# Nanobody mutations against a Synechococcus DUF3368 protein

The target was a DUF3368 domain-containing protein from unclassified Synechococcus, possibly a single domain of it.

Target sequence: MPVMIDYDKLHGKLSMSKLLSIEPAPLRKLLKAGLRRGASPQELNVVIVDQFKWSPDSEEARRLLGHLKDIGWLVFEQERWKTHF

Starting nanobody, numbered sequentially along the chain: QVQLVESGGGLVQVGGSLRLSCVVSGSIPSAYIMGWYRQAPGKRREMVADITSDGYTYYAGSVKGRFTISRDNAKKTSYLQMNNVKPEDTGVYYCRLLGRDVYWGQGTQVTVSS

Folding the sequences together gives this model.
């Protein structure tokens, strides 16, 4: 089954409770990878390929990462992707 | 707060073109997604197109290849270029700003006539 994301539900302030219940499971894994020390670009790309079955350069991956950046849930700092609440 | 005002709606003939604009004003966040949605009478509001701050676009299958979303961040304006319009494109078109919060415009009517 291809990964389907309901982008209309991706907004507002993120919390640990929201992260743990967010659908679909690949998206939870992506956001968890950005916790604590965060994820290098290579580590995040592994999650995209392994969990979503997308190329990191795909329209799907670019849309998702751009969306998560624009709503403030994912931030690139100190050369790592970090999940922000 | 944030206000969104759509303009450019009206009557257009089948196969014709129309350009919608959405001007954003107020306390605008530093990053946001702009979107266009539409609603025909008796139907659910549906996504037409989205554009990120970095310019990445996404389209509903029913409009891909015919509609183009764009934005001018300096003018705080989003555009929806509607080409080769069909009767099923008739409806109220809303712009939406999505960031930490969600904001909707009041809508602009598009009517496609044969």
């Amino acid at each position: 089954m291809p990964v389907m994301i309901d982008y209309d539900k991706l907004h507002g302030k993120l919390s640990m409770s929201k992260l743990l219940s967010i659908e679909p499971a690949p998206l939870r894994k992506l956001l968890k990878a950005g916790l604590r020390r965060g994820a290098s670009p290579q580590e995040l790309n592994v999650v995209i390929v392994d969990q979503f079955k997308w190329s990191p350069d795909s329209e799907e991956a670019r849309r998702l990462l751009g969306h998560l950046k624009d709503i403030g849930w994912l931030v690139f700092e100190q050369e790592r992707w970090k999940t922000h609440f | 707060q944030v206000q969104l005002v759509e303009s450019g709606g009206g009557l257009v003939q089948v196969g014709g073109s129309l350009r919608l604009s959405c001007v954003v004003s107020g306390s605008i966040p530093s990053a946001y997604i702009m979107g266009w949605y539409r609603q025909a009478p008796g139907k659910r509001r549906e996504m037409v197109a989205d554009i990120t701050s970095d310019g990445y676009t996404y389209y509903a299958g029913s409009v891909k290849g015919r509609f183009t979303i764009s934005r001018d961040n300096a003018k705080k304006t989003s555009y929806l270029q509607m080409n080769n319009v069909k009767p099923e494109d008739t409806g109220v078109y809303y712009c939406r700003l999505l960031g930490r919060d969600v904001y909707w415009g009041q809508g602009t009517q598009v009517t496609v006539s044969s």

All structures and binding effects described here were predicted by computation, and none was measured.

## Phenylalanine in place of Tyr32, arginine in place of Tyr56

In the starting nanobody, Tyr32 of CDR1 grazed the target's Asp70, and Tyr56 of CDR2 rested against its Arg62. Replacing them with phenylalanine and arginine gave a candidate that scored below its parent, the best design so far. It could not be placed reliably on the target. Arg56 may have been repelled by the target's Arg62, but the two mutations were not separated.

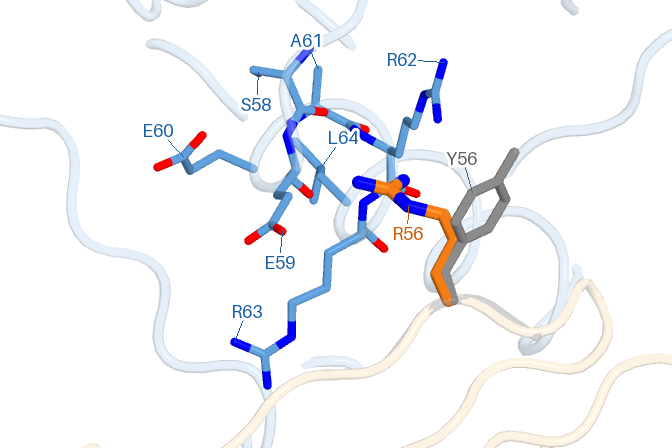
Arginine (orange) in place of Tyr56 (gray), overlaid on the parent's pose, with target residues including Glu59, Arg62 and Arg63 in blue. These views use one predicted model apiece and draw its polar contacts as dashes; the text goes by what most predictions agree on, which may be fewer bonds.

## Glutamine in place of Tyr58

Glutamine replaced the CDR2 tyrosine that lay against the target's Arg63. The mutation was predicted to be beneficial, and this candidate became the parent. Gln58 touched the target's Tyr7 as well as Arg63, while the nanobody's Thr52 and Tyr56 also reached Arg63. With the large Tyr56 nearby, a slimmer side chain perhaps let the loop settle closer.

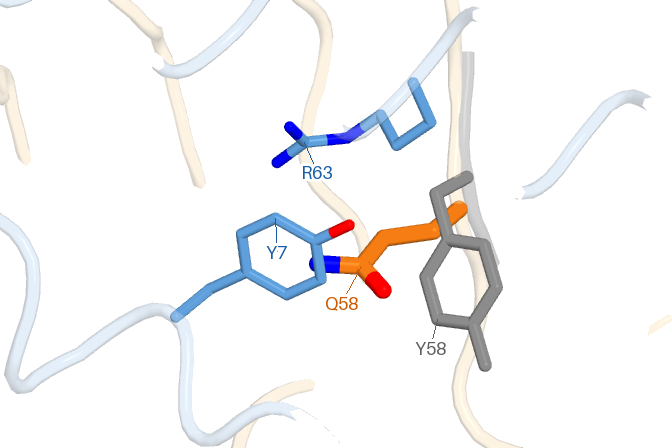
Glutamine in place of Tyr58, beside target residues Tyr7 and Arg63.

## Tyrosine in place of Leu98

Leu98 in CDR3, which packed against the target's His11 and Ile71, became tyrosine. The candidate scored below the parent and was set aside. Its pose was uncertain, but a rigid ring with a polar tip plausibly suited this partly hydrophobic spot less than leucine did.

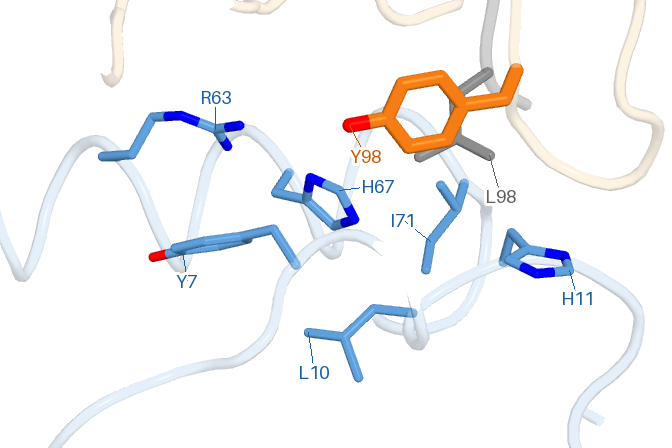
Tyrosine in place of Leu98, near target residues His11, His67 and Ile71.

## Tyrosine in place of Asp50

Asp50 in CDR2 formed a salt bridge with the target's Arg63. Tyrosine here was predicted to be strongly deleterious, and no dependable pose emerged. The likely cost was twofold: the arginine lost its countercharge, and a ring had to fit where a short acid had been.

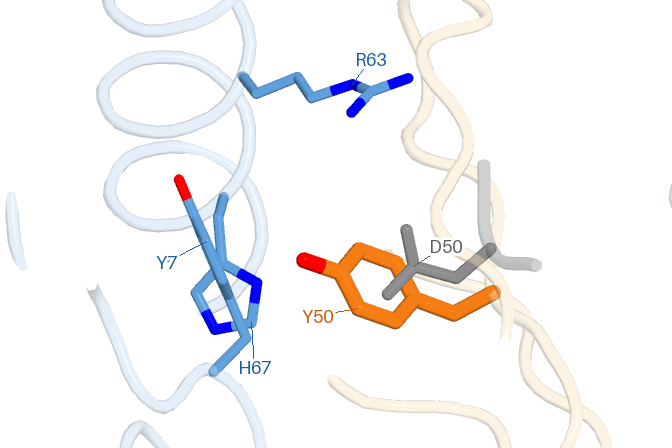
Tyrosine in place of Asp50, with target residues Tyr7, Arg63 and His67.

## Leucine in place of Ile33, aspartate in place of Arg100

Ile33 in CDR1 sat against the target's His67 and Asp70, while Arg100 in CDR3 made a backbone-to-backbone hydrogen bond with its Gly12. With leucine and aspartate at these positions, the candidate scored far below the parent. Its binding mode was unresolved, and either the altered packing or the charge reversal could have contributed.

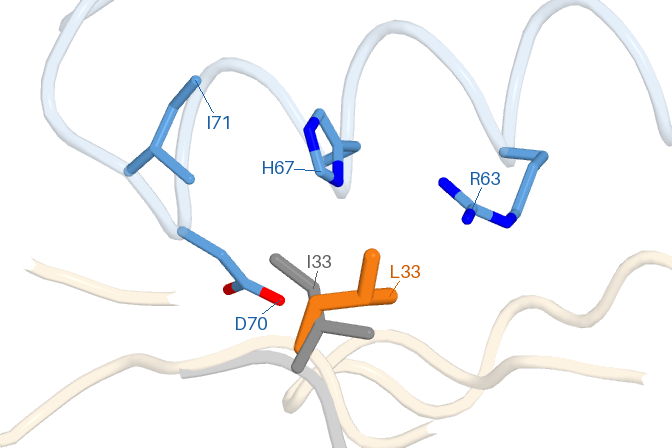
Leucine in place of Ile33, near target residues Arg63, His67, Asp70 and Ile71.

## Leucine in place of Ile33

Leucine alone replaced Ile33, the residue against the target's His67 and Asp70. This was predicted to be deleterious, though less so than the double mutation, implying that Asp100 had added a penalty. No reliable pose was found. Leucine matches isoleucine in size but branches farther from the backbone, so shape probably mattered.

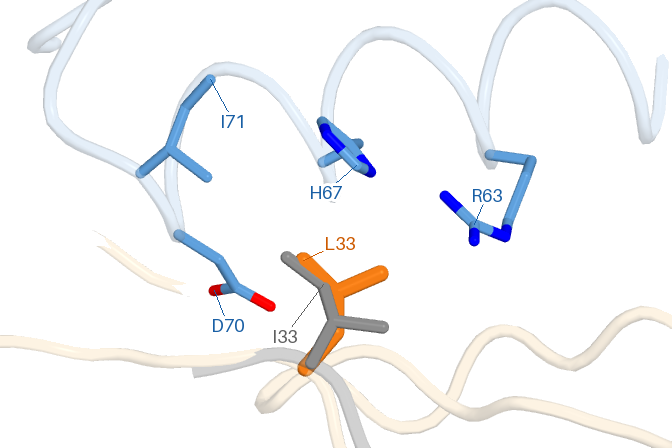
Leucine in place of Ile33, facing target residues His67, Asp70 and Ile71.

## Glutamine in place of Ile33, lysine in place of Ser53

Glutamine replaced Ile33 at the target's His67 and Asp70, and lysine replaced Ser53, a CDR2 residue that hydrogen-bonded to Asp70 through both backbone and side chain. The pair scored far below the parent, leaving the pose in doubt. Lysine offered Asp70 an opposite charge, but two longer side chains may have crowded it. Neither mutation could be blamed individually.

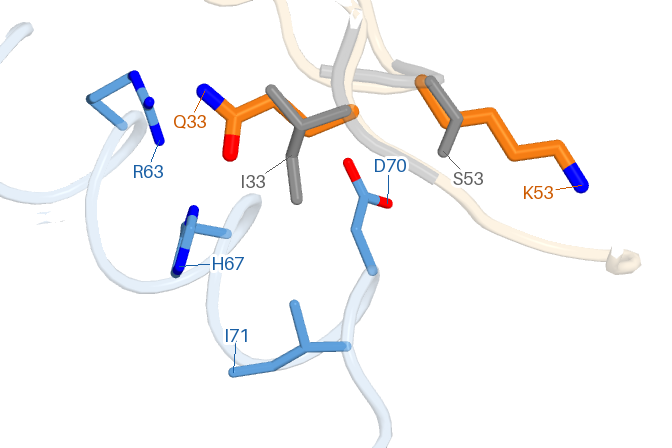
Glutamine in place of Ile33 and lysine in place of Ser53, around target residues His67 and Asp70.

## Tyrosine in place of Arg100

Arg100, bonded through its backbone to the target's Gly12, was changed to tyrosine. The prediction was deleterious, with no trustworthy pose. A backbone bond needs no particular side chain, so that contact did not explain the loss. Together with the aspartate result, it suggested that arginine's charge or flexibility helped.

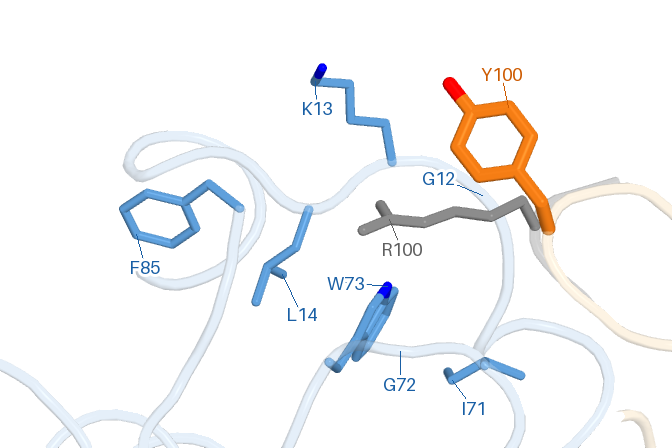
Tyrosine in place of Arg100, near target residues Gly12, Lys13, Ile71 and Trp73.

## Histidine in place of Ile33

Histidine was put where Ile33 met the target's His67 and Asp70. It scored far below the parent, and the complex could not be modelled with confidence. A flat, polar ring seemed an even poorer substitute than leucine for a compact hydrocarbon branch.

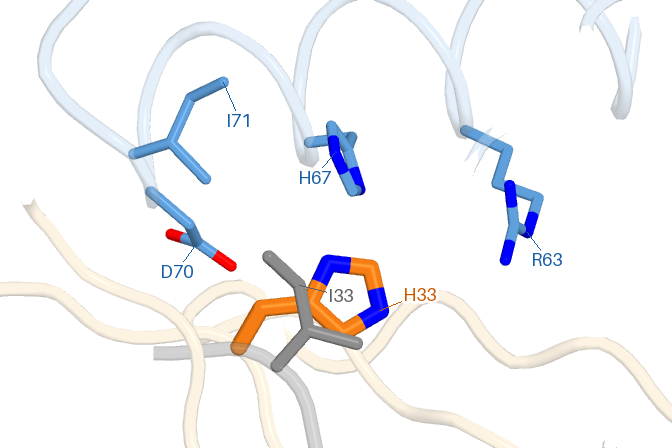
Histidine in place of Ile33, beside target residues Arg63, His67, Asp70 and Ile71.

## Asparagine in place of Ser53

Ser53, with its hydrogen bonds to the target's Asp70, became asparagine. This modest change was predicted to be strongly deleterious and left no clear pose. Asparagine can also donate hydrogen bonds, but its longer reach probably could not reproduce the close fit of serine's hydroxyl and backbone.

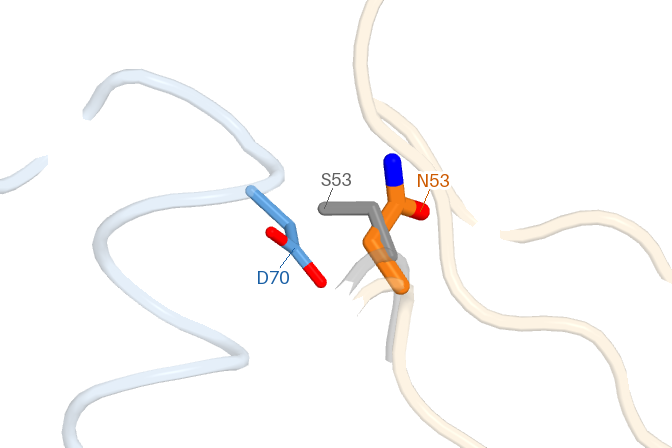
Asparagine in place of Ser53, next to the target's Asp70.

## Tryptophan in place of Asp54, glutamine in place of Gly99

Asp54 in CDR2 formed a salt bridge with the target's Lys69, and Gly99 in CDR3 brushed its His11, Gly12, Asp70 and Ile71. Introducing tryptophan and glutamine, respectively, sent the candidate far below the parent. With no reliable pose, the lost charge pair and the added bulk at the glycine both remained possible causes.

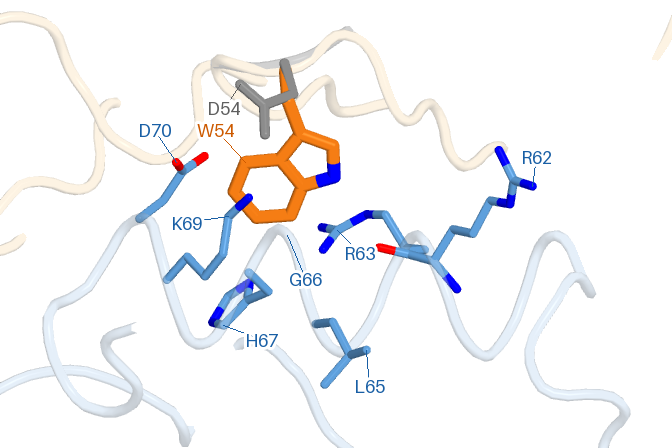
Tryptophan in place of Asp54, overlaid on the parent's pose near target residues Gly66, Lys69 and Asp70.

## Lysine in place of Arg96

Lysine replaced Arg96, the CDR3 residue that formed a salt bridge with the target's Asp8. The mutation was predicted to be roughly neutral, and the parent was retained. Lys96 made only a glancing contact with Asp8. The exact bridge thus appeared dispensable, at least while a positive charge stayed nearby.

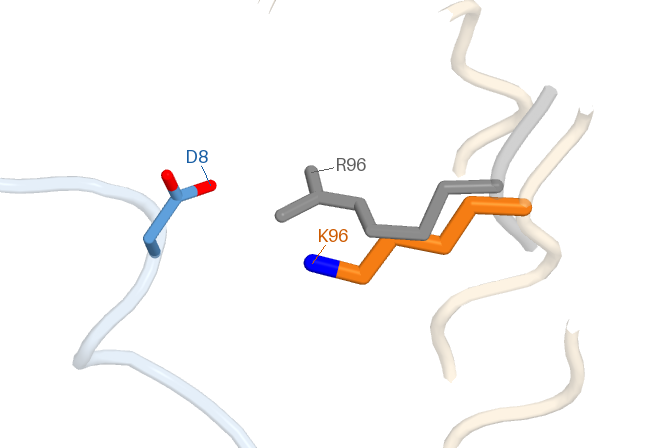
Lysine in place of Arg96, with the target's Asp8.

## Valine in place of Ile33

Ile33, against the target's His67 and Asp70, was shortened to valine. This candidate scored above the parent and replaced it. Val33 kept both contacts, so no new partner explained the gain. Valine retains isoleucine's branch next to the backbone with one carbon fewer, and a tight site preferring that shape would also account for the leucine and histidine results.

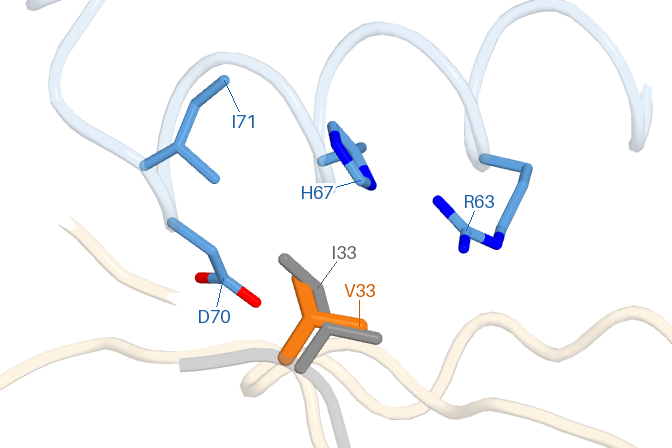
Valine in place of Ile33, facing target residues Arg63, His67, Asp70 and Ile71.

## Threonine in place of Tyr56, tryptophan in place of Leu98

Tyr56, now against the target's Arg62 and Arg63, became threonine, and Leu98, against its His11 and Ile71, became tryptophan. Together they were predicted to be strongly deleterious, and the pose was indeterminate. The earlier loss with tyrosine at 98 made tryptophan's bulk a suspect, although this pair could not establish it.

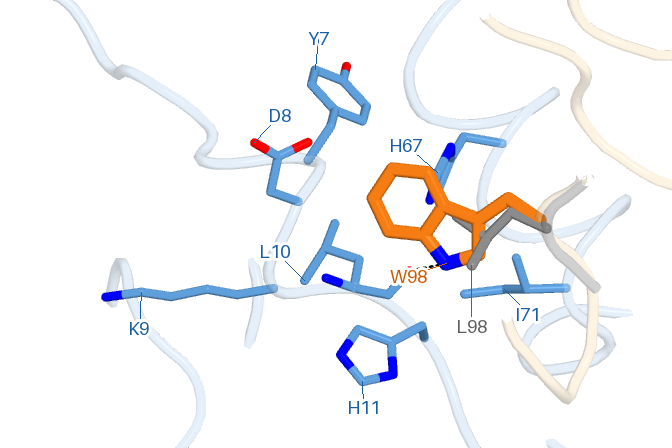
Tryptophan in place of Leu98, among target residues including His11, His67 and Ile71.

## Arginine in place of Tyr32, glutamine in place of Thr52

Arginine replaced Tyr32, which just reached the target's Asp70, and glutamine replaced Thr52, a CDR2 residue lying against its Arg63 and Gly66. The candidate scored below the parent. Arg32 still only skimmed Asp70, while Gln52 hydrogen-bonded to the Arg63 backbone and packed against the target's Gly66 and His67.

Elsewhere, the nanobody's Tyr56 reached the target's Glu59, and its Gly99 gained a backbone bond with Gly12. However, its Asp54 lost the salt bridge to Lys69, and framework Tyr37 stopped packing against Asp8. The nanobody may have shifted, trading established contacts for less useful ones.

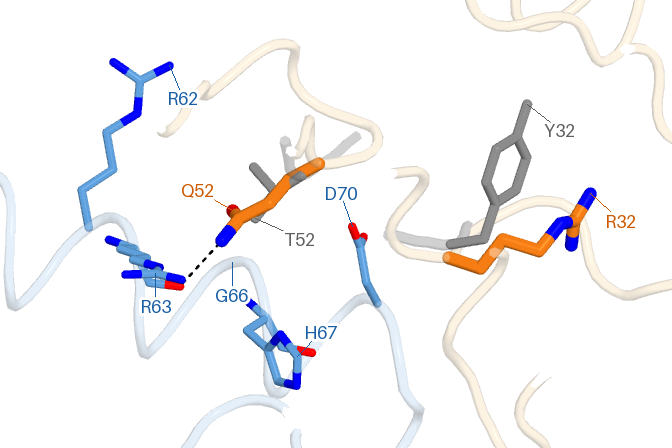
Glutamine in place of Thr52 and arginine in place of Tyr32, with target residues Arg63, Gly66, His67 and Asp70.

## Threonine in place of Tyr56, tyrosine in place of Gln58

Threonine replaced Tyr56, which contacted the target's Arg62 and Arg63, and tyrosine returned in place of Gln58, which contacted Arg63. The candidate scored far above the parent and was carried forward. Thr56 kept Arg62, and Tyr58 lay against Arg63 and the target's Glu59.

The nanobody's Asp50 gained a hydrogen bond to His67, its framework Lys64 formed a salt bridge with Glu59, and its Arg100 packed against Gly12, although Thr52 lost Arg63. Since glutamine had been preferred at 58 beside Tyr56, this face of CDR2 may fit best with just one ring. The gain belonged to the pair, and it deepened the suspicion that Trp98 had caused the earlier loss with Thr56.

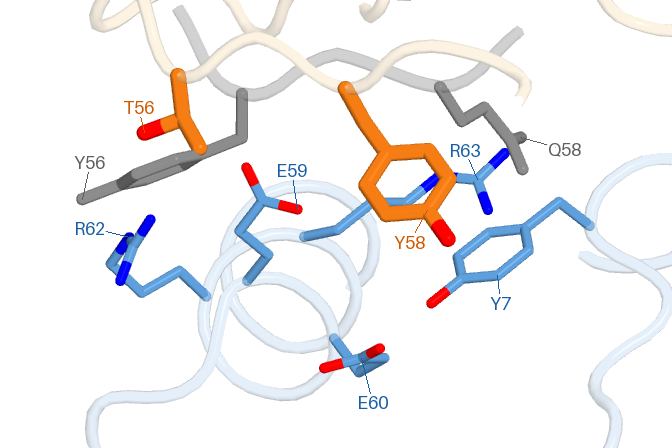
Tyrosine in place of Gln58 and threonine in place of Tyr56, near target residues Glu59, Arg62 and Arg63.

## Tyrosine in place of Asp50

Asp50 now engaged both Arg63 and His67 of the target when tyrosine again replaced it. The effect was predicted to be strongly deleterious, with no credible pose. Similar losses in two different parents supported a need for a short acidic side chain here.

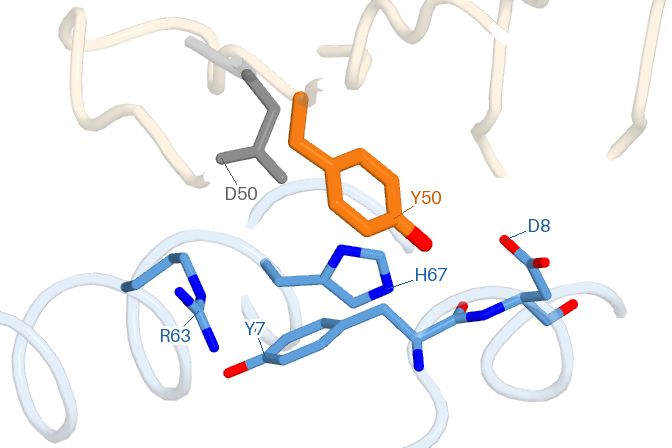
Tyrosine in place of Asp50, beside target residues Tyr7, Asp8, Arg63 and His67.

## Serine in place of Asp54, tryptophan in place of Tyr58

Serine replaced Asp54, the partner of the target's Lys69, and tryptophan replaced Tyr58, which rested against its Glu59 and Arg63. This combination scored far below the parent and could not be positioned reliably. Both candidates that removed the acid at 54 fared poorly, but each carried another mutation, and here the larger ring might have been responsible.

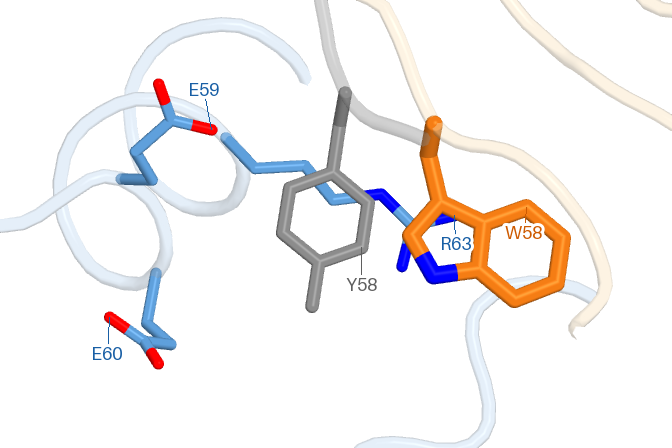
Tryptophan in place of Tyr58, near target residues Glu59, Glu60 and Arg63.

## The design and what the target favored

The best design differed from the start only by valine in place of Ile33 and threonine in place of Tyr56. It scored far above the starting nanobody, with moderate confidence in its predicted interface.

Final sequence: QVQLVESGGGLVQVGGSLRLSCVVSGSIPSAYVMGWYRQAPGKRREMVADITSDGTTYYAGSVKGRFTISRDNAKKTSYLQMNNVKPEDTGVYYCRLLGRDVYWGQGTQVTVSS

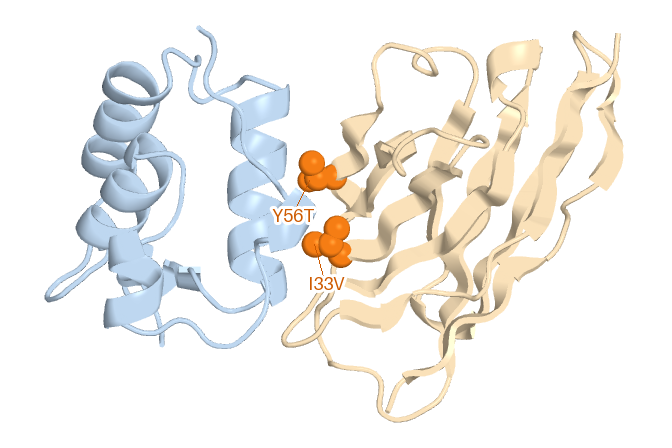
The final complex, with the target in pale blue, the nanobody in pale orange and the side chains that differ from the start as orange spheres.

The predictions favored compact, well-matched side chains along the target helix carrying Arg63, His67 and Asp70. The clearest preferences in the nanobody were an acid at 50 for Arg63 and His67, serine at 53 for Asp70, and small, branched valine at 33. Threonine at 56 worked best paired with tyrosine at 58, against the target's Glu59, Arg62 and Arg63. Keeping Thr52, and Asp54 for the target's Lys69, looked prudent, though neither was tested alone.

In CDR3, the predictions favored leucine at 98 against the target's His11 and Ile71, and arginine at 100 beside its Gly12 and Lys13. Either arginine or lysine served at 96, near the target's Asp8. The changes to avoid were rings at 33, 50, 98 or 100, leucine at 33, a longer side chain at 53 and, probably, an acid at 100.